Substitutions in a nanobody designed against a YdeI/OmpD-associated protein

The target was the YdeI/OmpD-associated family protein from Thermocaproicibacter melissae.

Target sequence: MMDDKKKSGAELPIGLMMSLAMNPDAMKNFSQLDDEKQSSVIRYIESANTGDEARTRIGDAVDELSKGNIQFFG

Starting nanobody, numbered sequentially rather than by an antibody scheme: QVQLVESGGRLVQTGGSLRLSCAASGDTRYIEFVGWFRQAPGKEREFVAAISLSDGSTYYADSVAGRFTISRDNAKNTVALQMNSLKPEDTAIYYCAADDFPPDSPEKDYWGQGTQVTVSS

The predicted pose of the binder on its target:
Amino acid sequence: MMDDKKKSGAELPIGLMMSLAMNPDAMKNFSQLDDEKQSSVIRYIESANTGDEARTRIGDAVDELSKGNIQFFG
Amino acid sequence: QVQLVESGGRLVQTGGSLRLSCAASGDTRYIEFVGWFRQAPGKEREFVAAISLSDGSTYYADSVAGRFTISRDNAKNTVALQMNSLKPEDTAIYYCAADDFPPDSPEKDYWGQGTQVTVSS
């Protein structure tokens, strides 16, 4: 069932938020993305079907963001 | 399949210290991150601190950096938040959160029920 806390307050998956927090360059570049590109990053991660896939996608996203490569997401 | 229980919240004076604890139970094998968030009345939940369970790396929100320390006790499946030099603006419900990455089923976020911290003038 839908978690009211996640719906009202969290726009980022926790794993993404924490991974960005631990990579300041990626965090900076993520925060500079417009809403559509931020949503594309989130959808890329949320479409994963397993935890292994999600972990990999978060790592890839943070890595590309730290390099400033926003074309990776769309 | 993971439960998080916070403890340690109470009333404390400005300048004081407080230690929060987050106990995890259930299948914790695939948790990568544990962190603390807080929410003051009428405000959005905000990030406070996080620790990576894989390598022990830590990160802090600018508002708490230098005053708060997150740490881990692997033997007890607990993560602690040491809060020093407390200010009235630190008043909030503090939530423990974890992100779980099971290899064969979807990723899931887990949240505790929260513990109230009140910092008085």

All structures and binding effects here are computed estimates that only experiments could confirm.

The first mutant combined Glu107Tyr and Asp109Glu in CDR3. Glu107 had rested on target Ala54, while Asp109 lay against target Ile14 and hydrogen-bonded to its backbone. With both substitutions, the binder was predicted to bind far more tightly, and this became the parent sequence. The pose shifted, Tyr107 reached target Glu46 as well as Ala54, and Glu109 only grazed the target. Binder Phe33 and Phe37 also closed on target Ile14. The new ring may have buried more surface, though neither substitution could be credited alone.

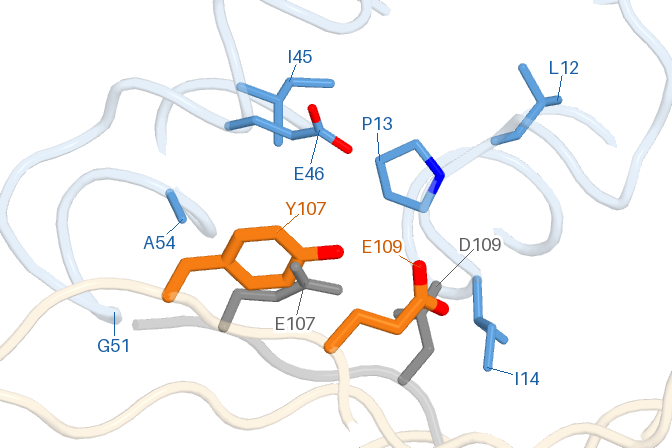
Glu107Tyr and Asp109Glu near target Ile14, Glu46 and Ala54, with old side chains gray, new ones orange and target residues blue. Here and below, any dashes link polar atoms that lie close in one sampled model; the text goes by what most predictions agree on, which may be fewer bonds.

Tyr59Thr replaced a CDR2 ring that lay across target Met17 and Ala21. Predicted binding was comparable, so the parent sequence was kept. In a shifted pose, Thr59 touched target Ala21 and Met22 and hydrogen-bonded to the Ala21 backbone, while binder Asp99 lost its bond to the target Ile14 backbone. Gains and losses plausibly cancelled.

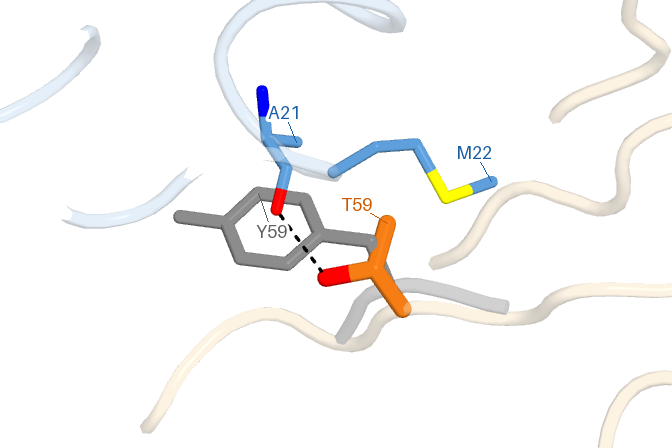
Tyr59Thr beside target Ala21 and Met22, with the old binder laid onto the new pose.

Ile51Asp changed a CDR2 residue that just brushed target Met18. This mutant was modelled as binding less strongly than the parent sequence and was dropped. Asp51 made no lasting target contact, and binder Tyr59 came off target Met17. Position 51 usually faces into the nanobody fold, where a charge could have unsettled the loop.

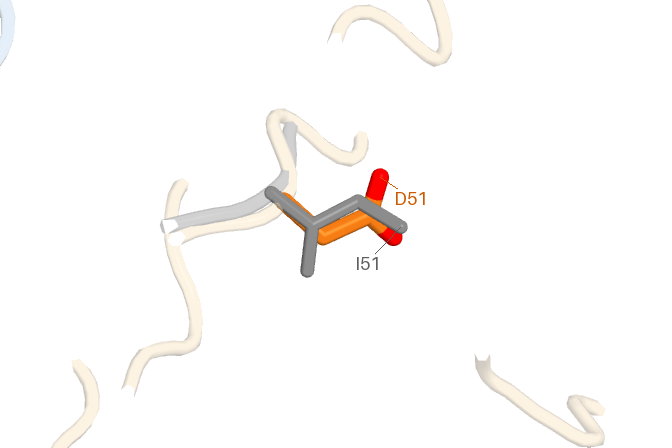
Ile51Asp, with the old binder laid onto the new pose and no target residue near enough to draw.

Ser57Val in CDR2 came with the reversion Glu109Asp. Both old residues were marginal contacts, Ser57 with target Met18 and Met22, and Glu109 with target Leu12 to Ile14. The pair greatly weakened predicted affinity. Asp109 recovered its bond to the target Ile14 backbone, but the pose moved and binder Phe33 and Phe37 left that residue. The bond may have been poor compensation for the lost hydrophobic packing.

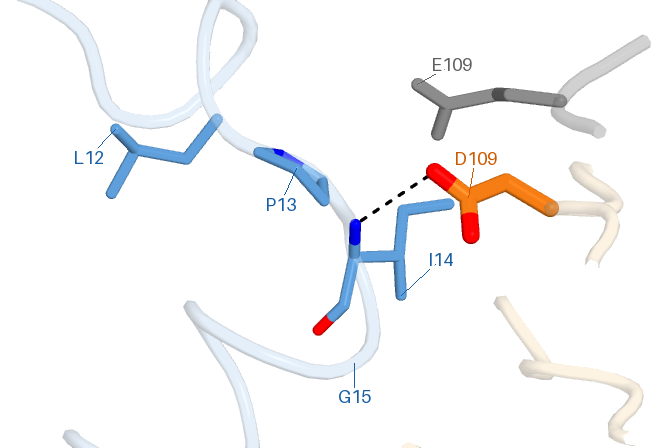
Glu109Asp beside target Leu12, Pro13, Ile14 and Gly15.

Ser52Thr and Ser105Met altered a CDR2 serine resting on target Met18 and a CDR3 serine bonded, backbone to backbone, to target Gly51. With these, the modelled binder held the target far less tightly. Met105 kept the backbone bond without adding packing, and Thr52 left target Met18 to skim Met22. Larger side chains may have fitted poorly at either site.

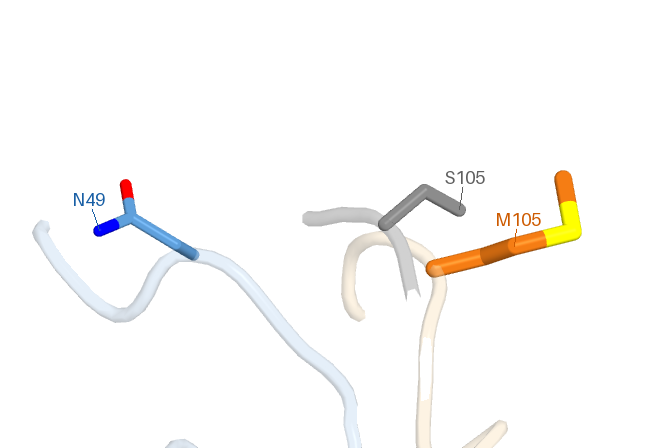
Ser105Met beside target Asn49.

Tyr59Thr was then paired with Ala98Ser in CDR3. Tyr59 still lay on target Met17 and Ala21, and Ala98 scarcely reached target Ile14. Binding was predicted to be better, and both substitutions entered the parent sequence. The pose shifted and Thr59 again bonded to the target Ala21 backbone, while Ser98 remained peripheral. Since Tyr59Thr alone had been neutral, Ala98Ser seemed to make the difference, at least alongside Thr59, although the contacts did not show how.

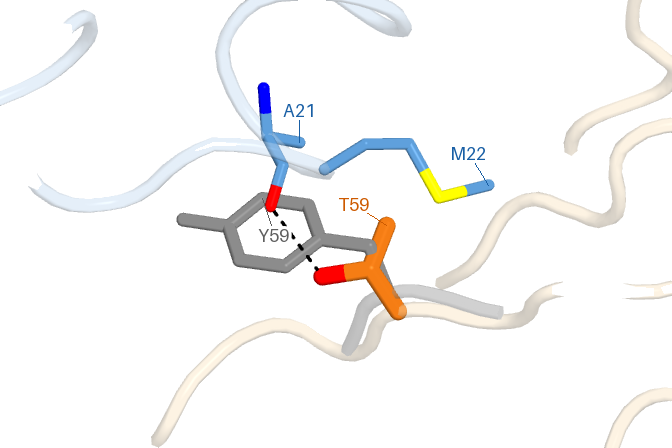
Tyr59Thr near target Ala21 and Met22, with the old binder superimposed on the new pose.

Thr58Ile in CDR2 and Pro103Leu in CDR3 changed residues at the margins, Thr58 near target Met22 and Pro103 near target Thr50 and Asp52. The mutant was computed to bind far less strongly than the parent sequence. Leu103 settled against target Asp52 and Ile58 still made little contact, so the contacts offered no explanation for the loss.

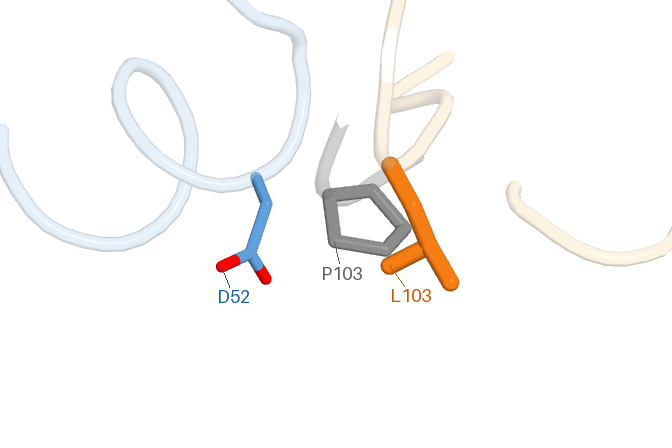
Pro103Leu beside target Asp52.

Val34Ile in CDR1 was combined with Tyr107Ile. Val34 only skimmed target Met18, whereas Tyr107 now lay on target Pro13 and Ala54 and hydrogen-bonded to the Gly15 backbone. Expected affinity fell sharply. Ile107 made only glancing contacts, and binder Glu109 came off target Pro13. Isoleucine lacks tyrosine's reach and hydroxyl, so it probably could not bridge the two target segments, though Val34Ile may also have contributed.

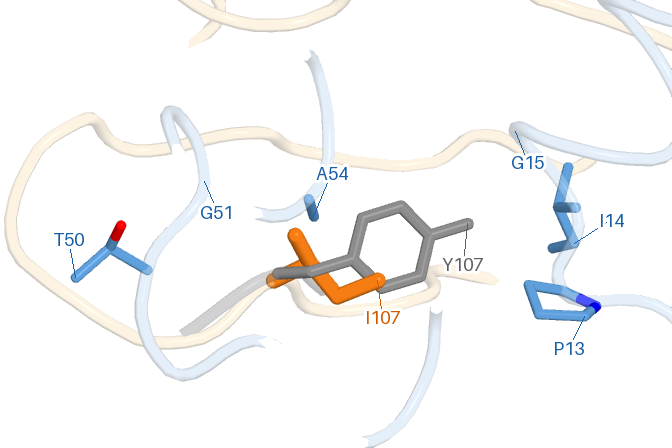
Tyr107Ile among target Pro13, Gly15, Thr50, Gly51 and Ala54.

Pro106Tyr and Glu109Val both lay in CDR3. Pro106 had brushed target Asn49 to Gly51, and Glu109 in this parent sat against target Pro13 and Ile14, bonding to the Ile14 backbone. With the pair, the binder appeared in the model to bind less tightly. Tyr106 reached target Asn49, but Val109 had no stable contact. A valine side chain cannot accept a hydrogen bond, a loss that may have outweighed the added packing.

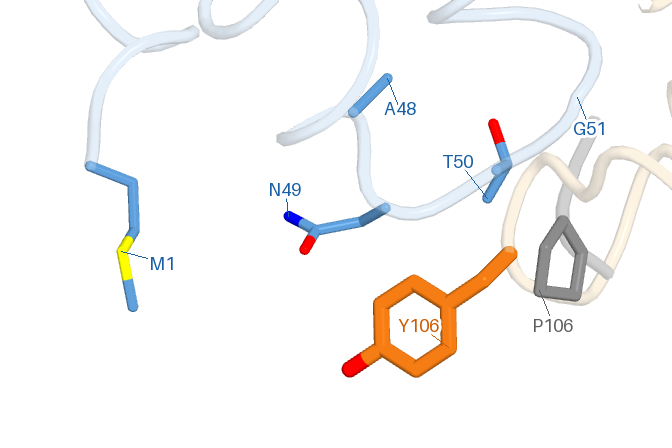
Pro106Tyr near target Ala48, Asn49, Thr50 and Gly51.

Phe101Ile and Tyr107Phe changed two CDR3 aromatics. Phe101 had nestled among target Gly51, Ala54, Arg55 and Ile58, while Tyr107 linked target Pro13, Gly15 and Ala54. Binding was predicted to be far poorer. Ile101 gained a hydrogen bond from its backbone to target Arg55 but lost Ala54 and Ile58, and Phe107 kept only target Ala54. Thinner coverage of that helix and the missing hydroxyl were both plausible causes.

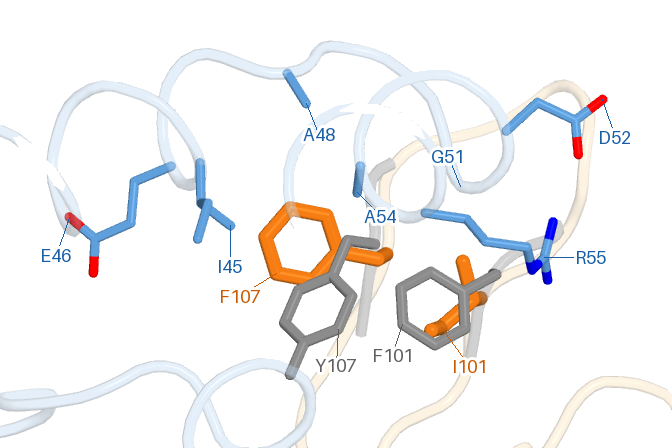
Phe101Ile and Tyr107Phe near target Gly51, Asp52, Ala54 and Arg55.

Pro102Tyr came with Glu109Asp. In CDR3, Pro102 shared a backbone hydrogen bond with target Gly51, and Glu109 engaged target Pro13 and Ile14. This mutant was estimated to bind less strongly than the parent sequence. All those contacts survived, and binder Ala97 even gained one with target Ile14, leaving the result unexplained. Removing the proline might have loosened the loop, or the shorter acid might have fitted less comfortably.

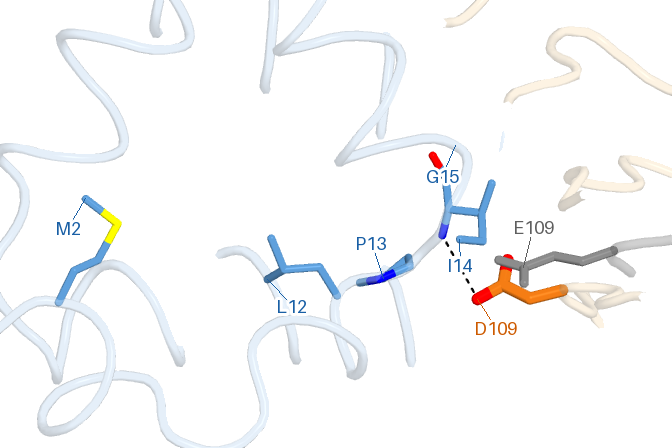
Glu109Asp near target Leu12, Pro13, Ile14 and Gly15.

Phe33His replaced a CDR1 ring lying along target Met18, Ser19 and Met22. It improved predicted affinity and was carried into the parent sequence. His33 touched only target Met18, but binder Glu32 now met target Arg55 and binder Asp99 met target Met18, while binder Phe47 left target Met17. The smaller, more polar ring may have let the nearby acidic residues settle closer to the target.

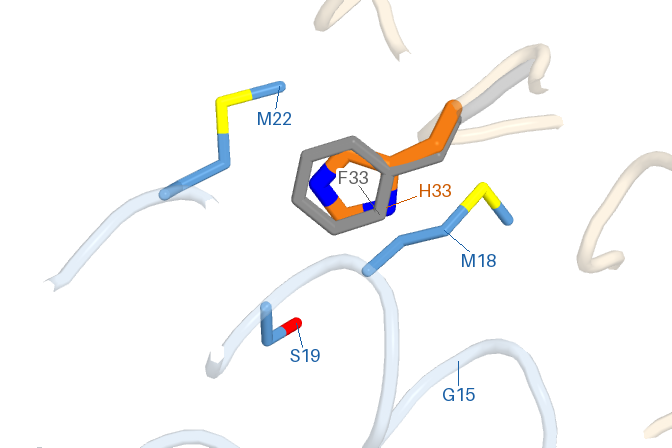
Phe33His beside target Gly15, Met18, Ser19 and Met22.

Pro103Leu was next made alone, at a proline still only skirting target Thr50 and Asp52. With it, the binder was predicted to bind about as tightly, and the parent sequence stood. Leu103 leaned on target Asp52, which also gained a backbone bond to binder Pro102. This tolerance cast suspicion on Thr58Ile in the earlier pair, although the parent had changed in between.

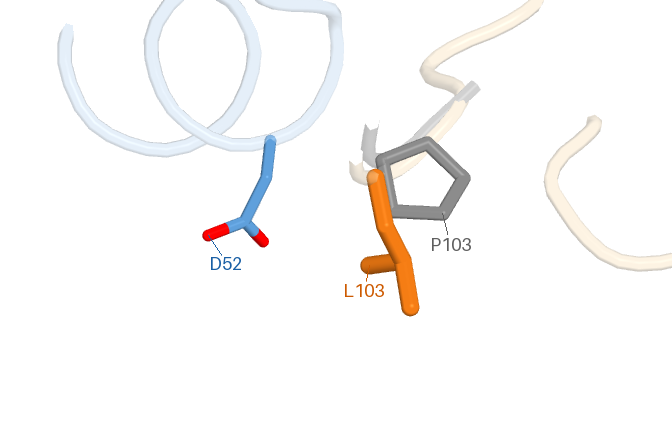
Pro103Leu next to target Asp52.

Val34Ile returned with Glu109Leu. Val34 lay at the fringe of target Met18, and Glu109 retained its hold on target Pro13 and Ile14. Computed binding was much poorer. Ile34 had no persistent contact, and Leu109 touched target Ile14 without a hydrogen bond. Binder Tyr107 also lost its bond to target Gly15. This stretch of backbone seemed to prefer polar partners, but Val34Ile had now appeared in two large losses and could not be cleared.

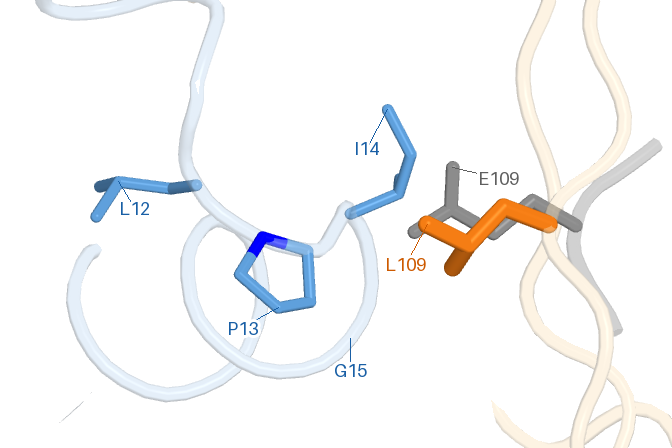
Glu109Leu beside target Leu12, Pro13, Ile14 and Gly15.

Asp99His altered a CDR3 residue seated against target Gly15 and Met18. The mutant was modelled as binding far less strongly than the parent sequence. His99 touched target Ile14 and Gly15, while binder Phe37 lost target Ile14 and binder Tyr107 lost target Pro13. The bulkier ring probably disturbed its neighbours, and the lost negative charge may have suited the start of this target helix.

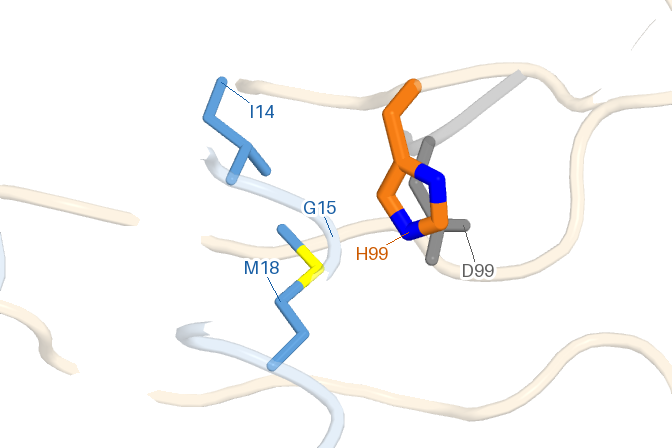
Asp99His beside target Ile14, Gly15 and Met18.

Thr59Ser was paired with Pro103Asn. Thr59 had touched target Ala21 and Met22 and bonded to the Ala21 backbone, while Pro103 hardly met the target. The substitutions left predicted affinity about as it was and were not kept. Ser59 preserved the bond but lost target Met22, and Asn103 stayed peripheral. Threonine's methyl group therefore seemed dispensable.

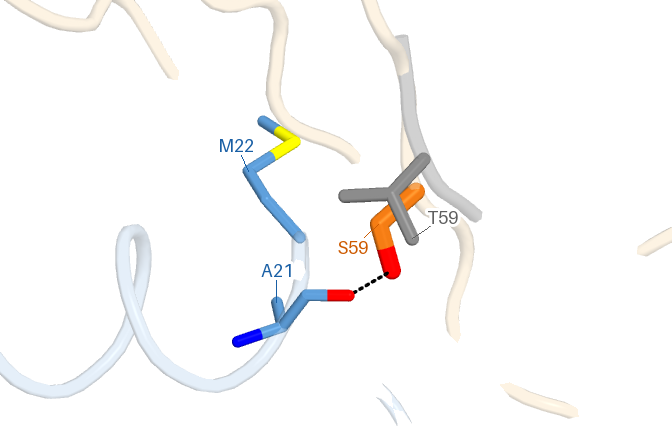
Thr59Ser beside target Ala21 and Met22.

Thr59Gln and Pro102Tyr changed two residues that bonded to the target backbone, at Ala21 and Gly51 respectively. With both, the binder was expected to bind far less tightly. Gln59 still touched target Ala21 and Met22 but lost the hydrogen bond, whereas Tyr102 kept its own. Glutamine may have been too long to make that bond, and Pro102Tyr, present in an earlier loss, may have shared the blame.

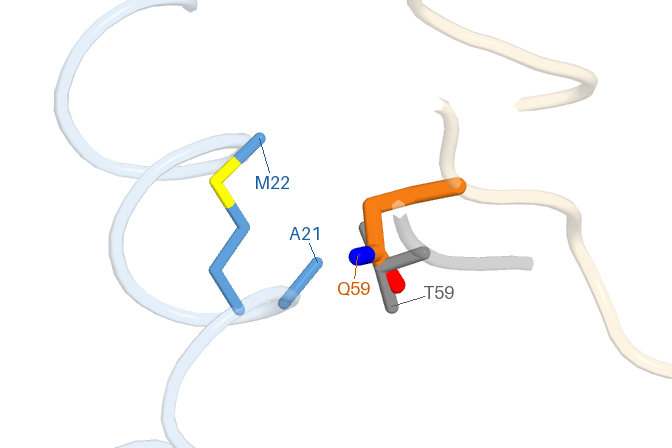
Thr59Gln beside target Ala21 and Met22.

The best design overall carried Phe33His, Tyr59Thr, Ala98Ser, Glu107Tyr and Asp109Glu. It was predicted to bind far better than the starting nanobody, through a confidently modelled interface.

Its sequence was: QVQLVESGGRLVQTGGSLRLSCAASGDTRYIEHVGWFRQAPGKEREFVAAISLSDGSTTYADSVAGRFTISRDNAKNTVALQMNSLKPEDTAIYYCASDDFPPDSPYKEYWGQGTQVTVSS

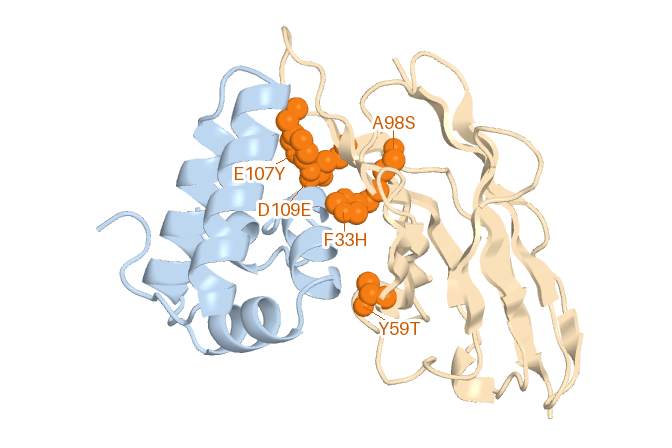
The whole final complex, with the target pale blue, the binder pale orange and side chains that differ from the start as orange spheres.

Taken together, the predictions favored a binder that covered two target helices and offered hydrogen bonds to their exposed backbone. On the helix from target Gly51 to Ile58, that meant an aromatic Phe101 and backbone bonds from binder Pro102 and Ser105, with Tyr107 bridging to target Pro13 and Gly15. On the helix from target Ile14 to Met22, binder Phe37, Phe47, Ala50 and Trp111 supplied hydrophobic packing, though none was varied. Single substitutions supported histidine over phenylalanine at binder position 33 and aspartate over histidine at 99. Paired ones suggested glutamate at 109 and a small hydroxyl side chain at 59, together with Ser98.

Binder position 103 tolerated change. The predictions argued against aspartate at 51 and, less cleanly because the substitutions came in pairs, against aliphatic residues at 101, 107 or 109, loss of the Tyr107 hydroxyl, tyrosine at 102, and bulkier residues at 34, 52, 57, 58, 105 or 106. Added contacts at the rim brought no predicted gain, and the favored designs kept both the central packing and the polar bonds around it.